Q: The target is a cation transporter from Thermaceae.

Target sequence: MTPETSIRVGYLAVSGLTCADCAEEVQEALLEAEGVRMAAVFPEEGLAAVAYAPKITRRANLLLLVKAAAITHGRDYQAGWMGSRRMLGGEE

Starting nanobody, numbered sequentially along the chain: DVQLQASGGGSVQAGGSLRLSCVASQNISGIAVLGWYRQVPGSQRERVALIVEDVTNYAGSVEGRFTISRDNAKNSIYLQMNNLKPEDSAVYYCRASQGKIYWGQGTQVTVSS

Backbone model:
């Protein structure tokens, strides 16, 4: 039985992380979204992973916040959605 | 530099409405990210609403109740706040950003139950 508040791990392809602060900027942008529990950015892989509640925030919101961060800081990075998987307690 | 001056805060009972205004010192038509943030003492500022290249975005707690807008002719950003709740009480800050971040000085909103 799945809890009412389901958490998914969303995966984002992130390109253009060419500056020292770029990965942190993306991570902070994702954490600004309500319903995001954790966010990690792996600049060498061009990847971000986000643990989030899709009932609280949509993937389009996450992508828009990364775009807003790029514009705000004058950067060229961008993110695209790669997919997600369900995260449940005790499951892999 | 862009200077922003926020106004329109005040006290209102739950269920009421307020409209916040933010006037910029320069033309804002070319600024791609505009927004409103709020802060309760002891907490970090949190996003309330953004306009990102004509796409609006809202915090989940205010979606359906708040509306962000811009009026480029008046160099102004607005936040219409309807059906206010005590948890909306905060200092509200407008922000404009593109390459740099510019903040307004804040305006207090207090919602009593």
């Amino acid at each position: 039985m799945t809890p009412e508040t389901s958490i998914r791990v969303g995966y984002l392809a992130v390109s253009g992380l060419t500056c020292a602060d770029c990965a942190e900027e993306v991570q902070e942008a994702l954490l600004e979204a309500e319903g995001v529990r954790m966010a990690a950015v792996f600049p060498e892989e061009g990847l971000a992973a986000v643990a989030y509640a899709p009932k609280i925030t949509r993937r389009a919101n996450l992508l828009l916040l990364v775009k807003a961060a790029a514009i705000t800081h004058g950067r060229d990075y961008q993110a695209g959605w790669m997919g997600s998987r369900r995260m449940l307690g005790g499951e892999e | 530099d862009v200077q922003l001056q926020a106004s329109g805060g005040g006290s209102v009972q739950a269920g009421g409405s307020l409209r916040l205004s933010c006037v910029a010192s320069q033309n804002i038509s070319g600024i791609a990210v505009l927004g409103w943030y709020r802060q309760v003492p002891g907490s970090q500022r949190e996003r309330v609403a953004l306009i990102v290249e004509d796409v609006t975005n809202y915090a989940g707690s205010v979606e359906g109740r708040f509306t962000i807008s811009r009026d480029n002719a008046k160099n102004s950003i607005y936040l219409q706040m309807n059906n206010l709740k005590p948890e909306d009480s905060a200092v509200y800050y407008c922000r404009a950003s593109q390459g740099k971040i510019y903040w307004g000085q804040g305006t207090q909103v207090t919602v009593s139950s």

A: The structures and binding effects discussed here are all model predictions, not experimental findings.

Q: How would you tag the binder substitution S97F: better, worse or tie?

A: Worse, and predicted to be far worse. In the parent, S97 of CDR3 hydrogen-bonds to the target's T72 and rests against it. With phenylalanine, no reliable binding pose emerges, perhaps because the ring cannot fit where serine sits.

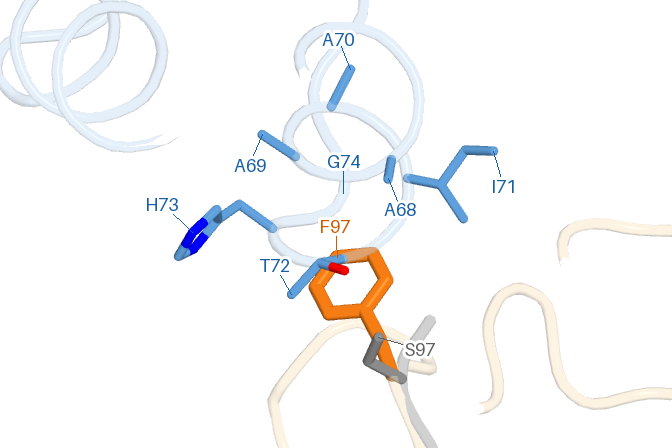
S97F laid onto the parent's pose near target residues A68 to G74, with the old side chain gray, the new one orange and the target's residues blue. Throughout, dashed lines are the polar contacts of just the one model drawn; only those that persist from model to model count as bonds in the text.

Q: In your opinion, does S97A push affinity up or down?

A: Neither direction, the prediction suggests. Alanine gives up the hydrogen bond but still nestles against the target's T72, so small size may matter more than the hydroxyl. The starting design remains the parent.

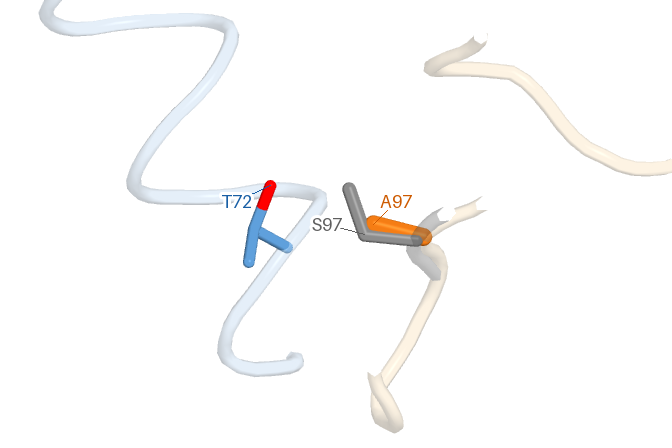
S97A beside the target's T72.

Q: Hypothetically, would Q98I make this a worse binder or a better one?

A: Far worse, as modelled. Q98 in CDR3 leans on the target's I71, whereas the isoleucine candidate has no dependable pose. Branching close to the backbone may disturb the loop, though the contacts cannot confirm that.

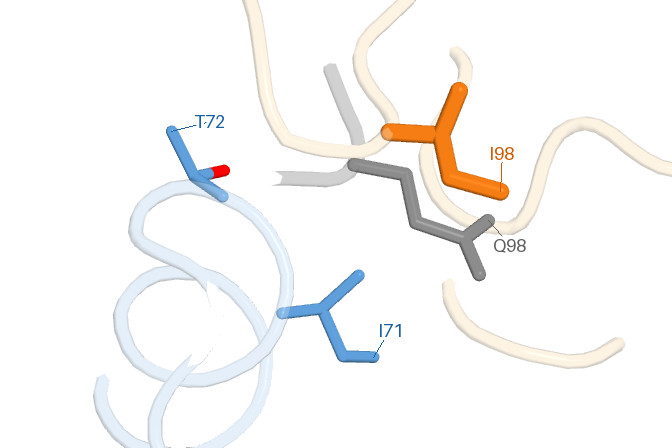
Q98I near the target's I71 and T72.

Q: What verdict would you give A59D?

A: Unfavourable; predicted binding goes down. A59 in CDR2 only grazes the target's E34. Aspartate puts a negative charge beside that glutamate, and the backbone hydrogen bond between binder S61 and E34 disappears. Repulsion is the likely cause.

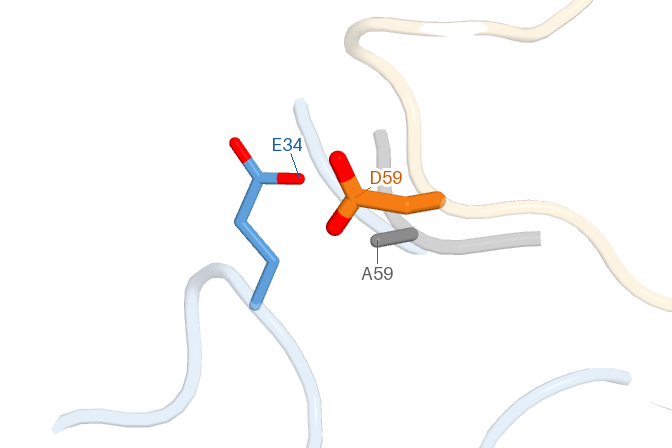
A59D beside the target's E34.

Q: How would you characterise the outcome of N57G?

A: Impaired binding is predicted. N57 in CDR2 hydrogen-bonds to the target's N61 and lies against its L64, while glycine scarcely reaches either. A salt bridge appears between binder E63 and target R58, but it apparently cannot make up for the missing side chain.

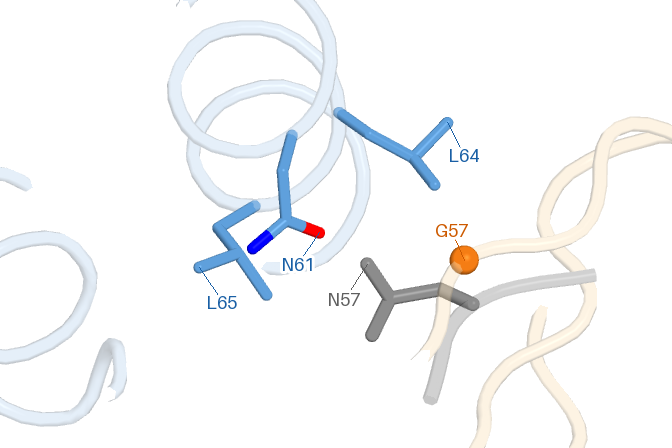
N57G near the target's N61, L64 and L65.

Q: Better, worse or tie for A32G?

A: Better, by prediction, so this candidate becomes the parent. A32 in CDR1 sits against the target's I71, which glycine only brushes. Binder Q98 also leaves I71, and binder S61 loses its backbone hydrogen bond to target E34. These losses do not explain the gain; possibly removing the methyl lets the neighbouring loops settle more comfortably.

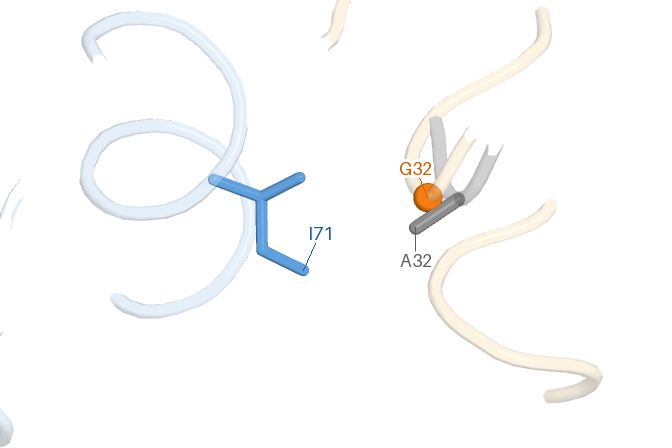
A32G beside the target's I71.

Q: On that parent, does E53Y move affinity up or down?

A: Sharply down, in the prediction. E53 in CDR2 forms a salt bridge with the target's K67 and contacts its I71. Tyrosine touches both, but the charge pairing is gone and the pose shifts. The salt bridge probably helps hold the binder in register.

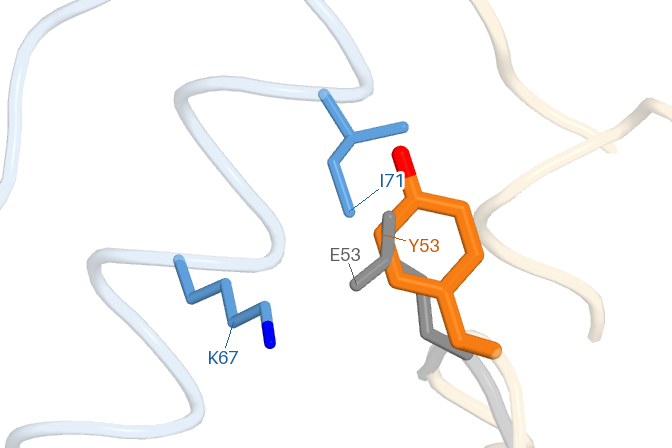
E53Y near the target's K67 and I71.

Q: Would G99L make binding worse or better?

A: It is expected to be much worse. The backbone of G99 in CDR3 hydrogen-bonds to the target's backbone at I71 and T72. With leucine there is no convincing pose, which suggests that this close approach cannot accommodate a bulky, greasy side chain.

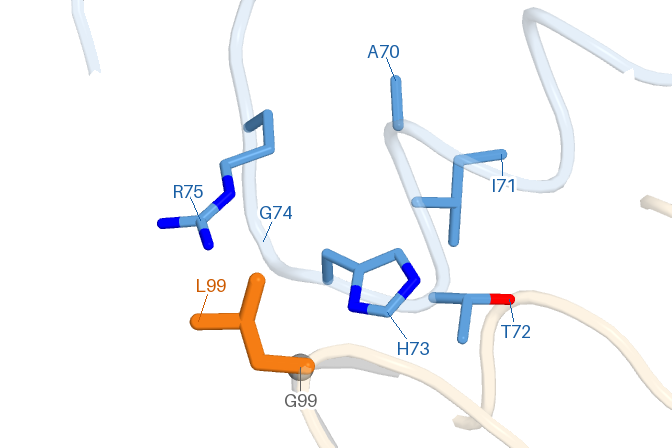
G99L laid onto the parent's pose near target residues A70 to R75.

Q: What is your verdict on G99N?

A: Neutral; computed binding is flat, and the parent keeps glycine. Asparagine preserves the backbone hydrogen bonds to the target's I71 and T72. It readily adopts backbone shapes otherwise typical of glycine, which may be why it fits.

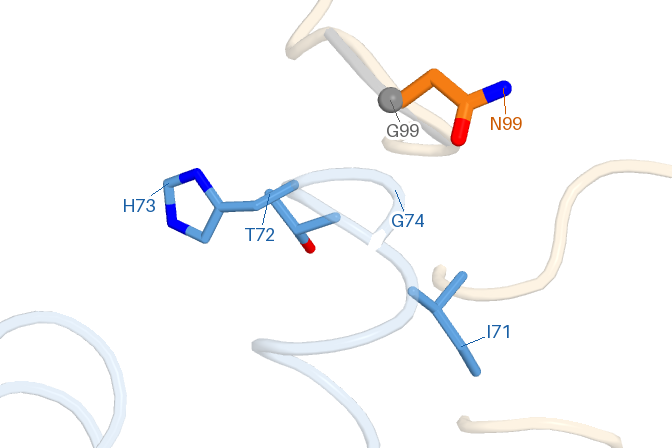
G99N near target residues I71 to G74.

Q: Characterise the binding outcome of K100N.

A: Essentially unchanged, as predicted. K100 in CDR3 makes a backbone hydrogen bond with the backbone of the target's T72, while asparagine hardly meets that residue. Neither the bond nor the positive charge seems essential, though the parent retains lysine.

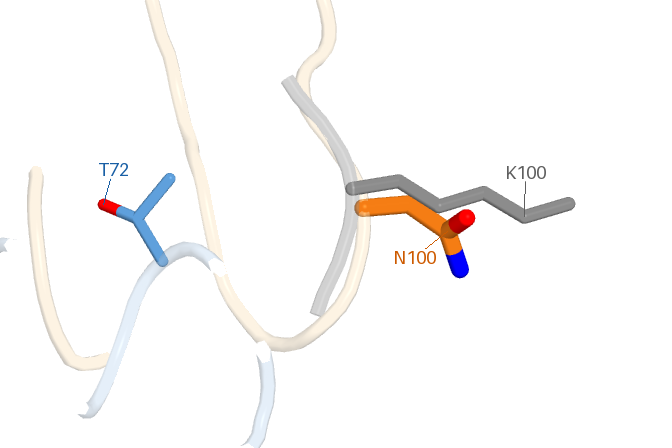
K100N beside the target's T72.

Q: Which tag does S97R get?

A: Worse, by a wide predicted margin. Serine's hydrogen bond and snug contact with the target's T72 give way to a candidate with no trustworthy pose. Arginine can donate hydrogen bonds, but like phenylalanine it is probably too large here.

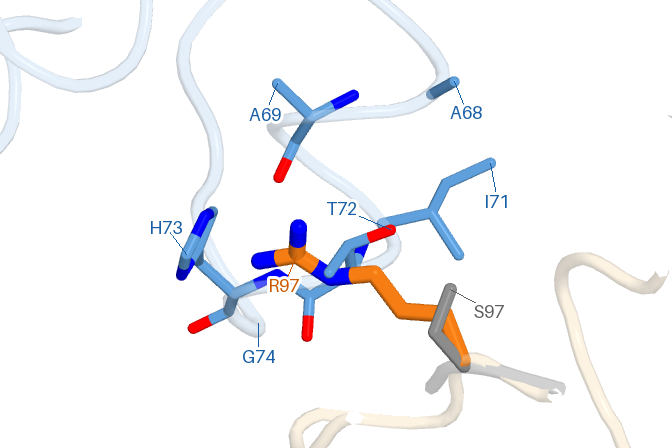
S97R laid onto the parent's pose near the target's A68, I71, T72 and H73.

Q: Do you expect T56Q to raise or lower affinity?

A: Neither, going by the prediction, and it is not carried forward. Threonine and glutamine at this CDR2 position both merely skim the target's L64, so the longer side chain seems to find nothing new to hold.

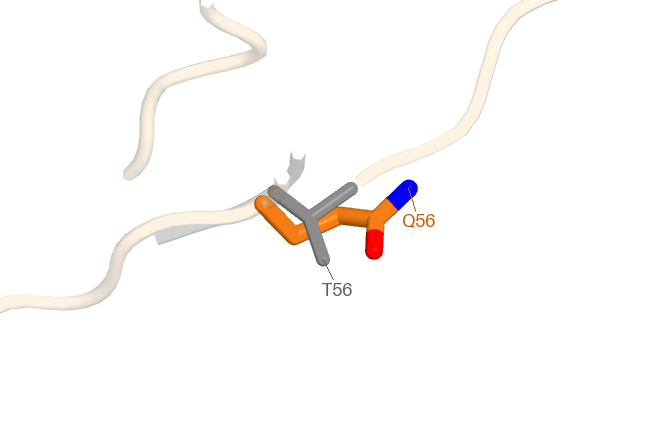
T56Q, with no target residue close enough to be drawn.

Q: Suppose the substitution is N57D: worse or better?

A: Neither better nor worse, as modelled, so asparagine stays. The similarly shaped aspartate keeps the hydrogen bond to the target's N61 and the contact with its L64. Together with the glycine result, this suggests that a short hydrogen-bonding side chain matters more than its charge.

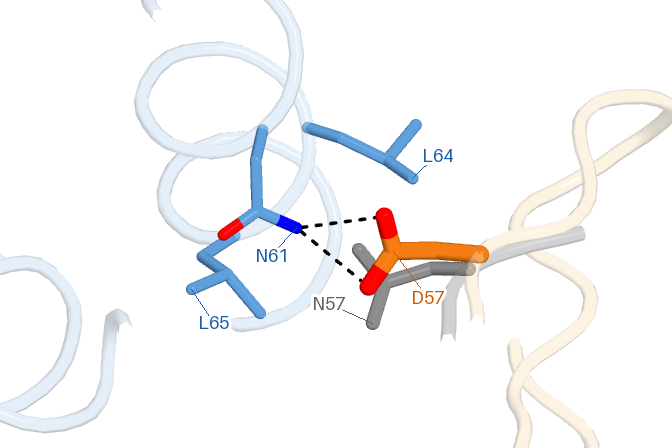
N57D near the target's N61, L64 and L65.

Q: How do you judge A59Y?

A: Neutral; predicted binding is about level, and alanine stays. In place of alanine's faint contact with target E34, tyrosine lies against target N61 and hydrogen-bonds to it. Binder R47 gains a salt bridge with target E32, while binder G60 loses its backbone hydrogen bond to E34. The gains and the loss may cancel.

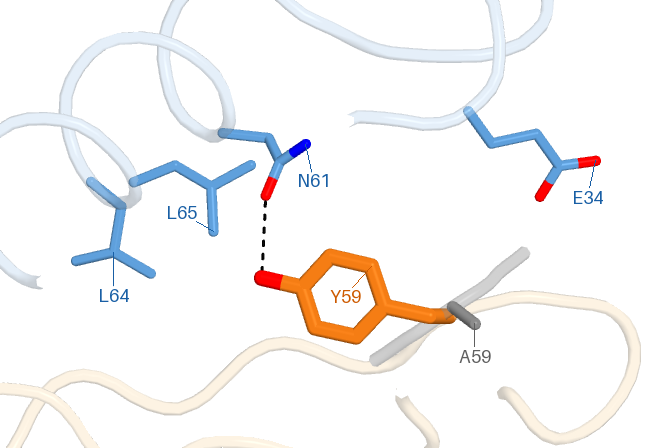
A59Y near the target's E34, N61, L64 and L65.

Q: How would you describe the effect of G99T?

A: Impaired binding, according to the prediction. The backbone hydrogen bonds to the target's I71 and T72 survive, and threonine adds contact with its G74, so the contacts alone do not account for the drop. A branched side chain may strain a loop shape that glycine and asparagine tolerate.

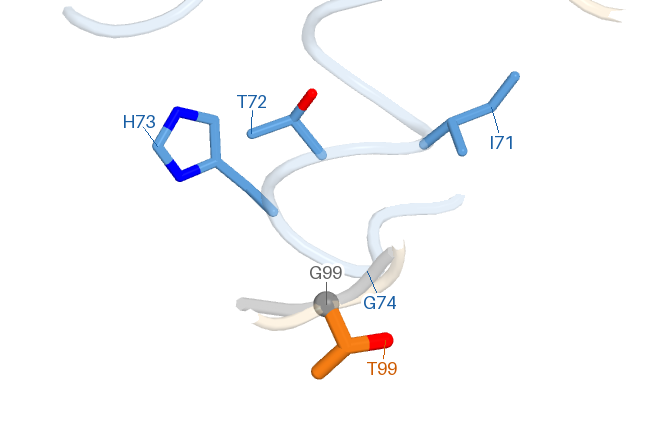
G99T near target residues I71 to G74.

Q: Is S97E better, worse or a tie?

A: Far worse, as computed. Where serine hydrogen-bonds to the target's T72, glutamate leaves the binder without a credible pose. Aromatic, positive and negative replacements now share this result, pointing to size as the likely problem.

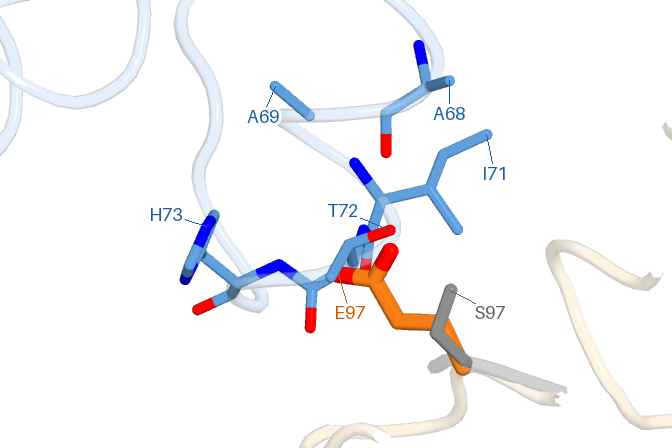
S97E laid onto the parent's pose near the target's A68, I71, T72 and H73.

Q: With A32G now in the parent, does S97A send affinity up or down?

A: Again neither direction is predicted, and serine stays. Alanine keeps the contact with the target's T72 without the hydrogen bond, supporting the idea that this position mainly needs to be small.

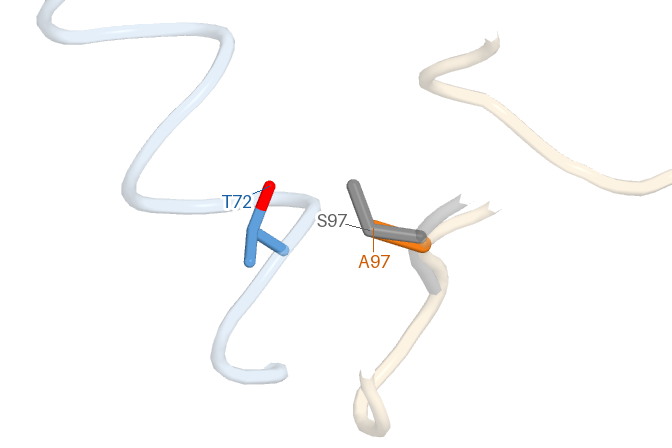
S97A beside the target's T72.

Q: Would the binder fare worse or better with V55D?

A: Better, in the prediction, and this candidate becomes the parent. Aspartate at this CDR2 position rests on the target's L64 as valine does, and framework residue E63 of the binder gains a salt bridge with target R58. A negative charge may also suit a surface carrying the target's K67, although D55 forms no salt bridge itself.

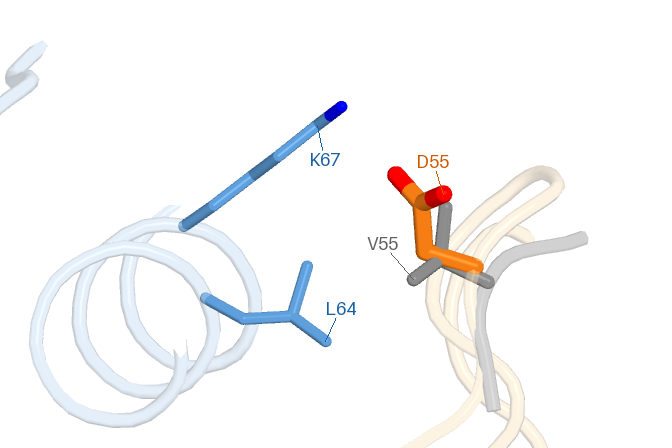
V55D near the target's L64 and K67.

Q: And your verdict on D54E?

A: Neutral; modelled binding holds steady, and the parent is kept. Neither acid at this CDR2 position makes lasting contact with the target. The salt bridge between binder E63 and target R58 disappears at no evident cost, so that bridge alone probably does not explain the gain from V55D.

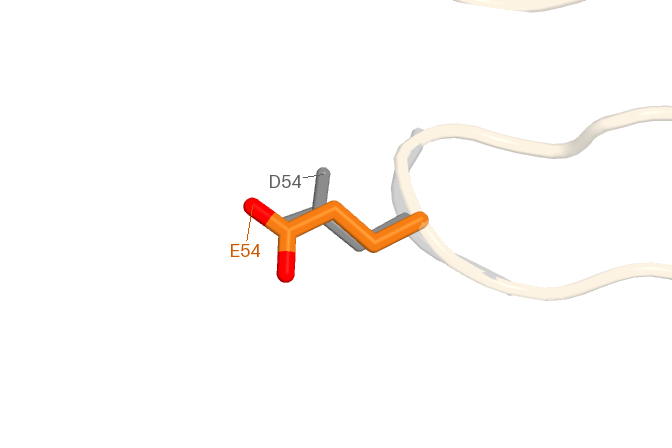
D54E, with no target residue close enough to be drawn.

Q: Which design is best overall?

A: The one carrying A32G and V55D. It is predicted to bind far better than the starting design, with a confidently modelled interface.

Final sequence: DVQLQASGGGSVQAGGSLRLSCVASQNISGIGVLGWYRQVPGSQRERVALIVEDDTNYAGSVEGRFTISRDNAKNSIYLQMNNLKPEDSAVYYCRASQGKIYWGQGTQVTVSS

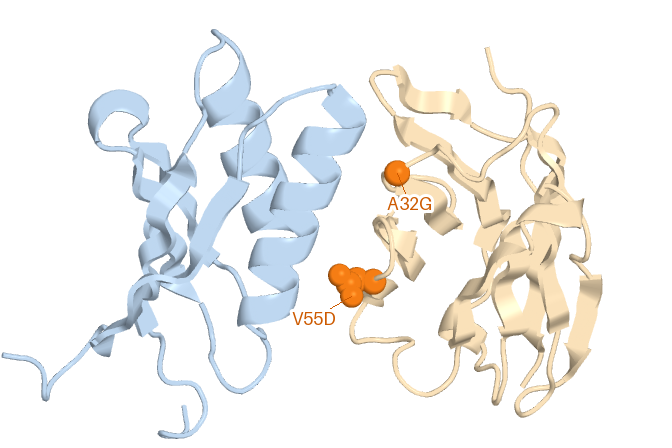
The final complex, with the target pale blue, the binder pale orange and the A32G and V55D substitutions as orange spheres.

Q: What does this target want from a binder?

A: The predictions favour covering its helical surface at L64, L65, A68, I71 and T72. The binder's nonpolar V33, V52 and I101 do much of that, with framework R47 against L65, although none of these is tested by substitution. In CDR2 they favour an acid at 53 to pair with target K67, aspartate over valine at 55, and asparagine or aspartate at 57 to hydrogen-bond with target N61.

Around the target's I71 and T72, they favour compact binder residues: glycine at 32, serine or alanine at 97, and glycine or asparagine at 99, where the two backbones meet. They argue against large side chains at 97, isoleucine at 98, leucine or threonine at 99, tyrosine at 53, glycine at 57, and a negative charge at 59 beside the target's E34.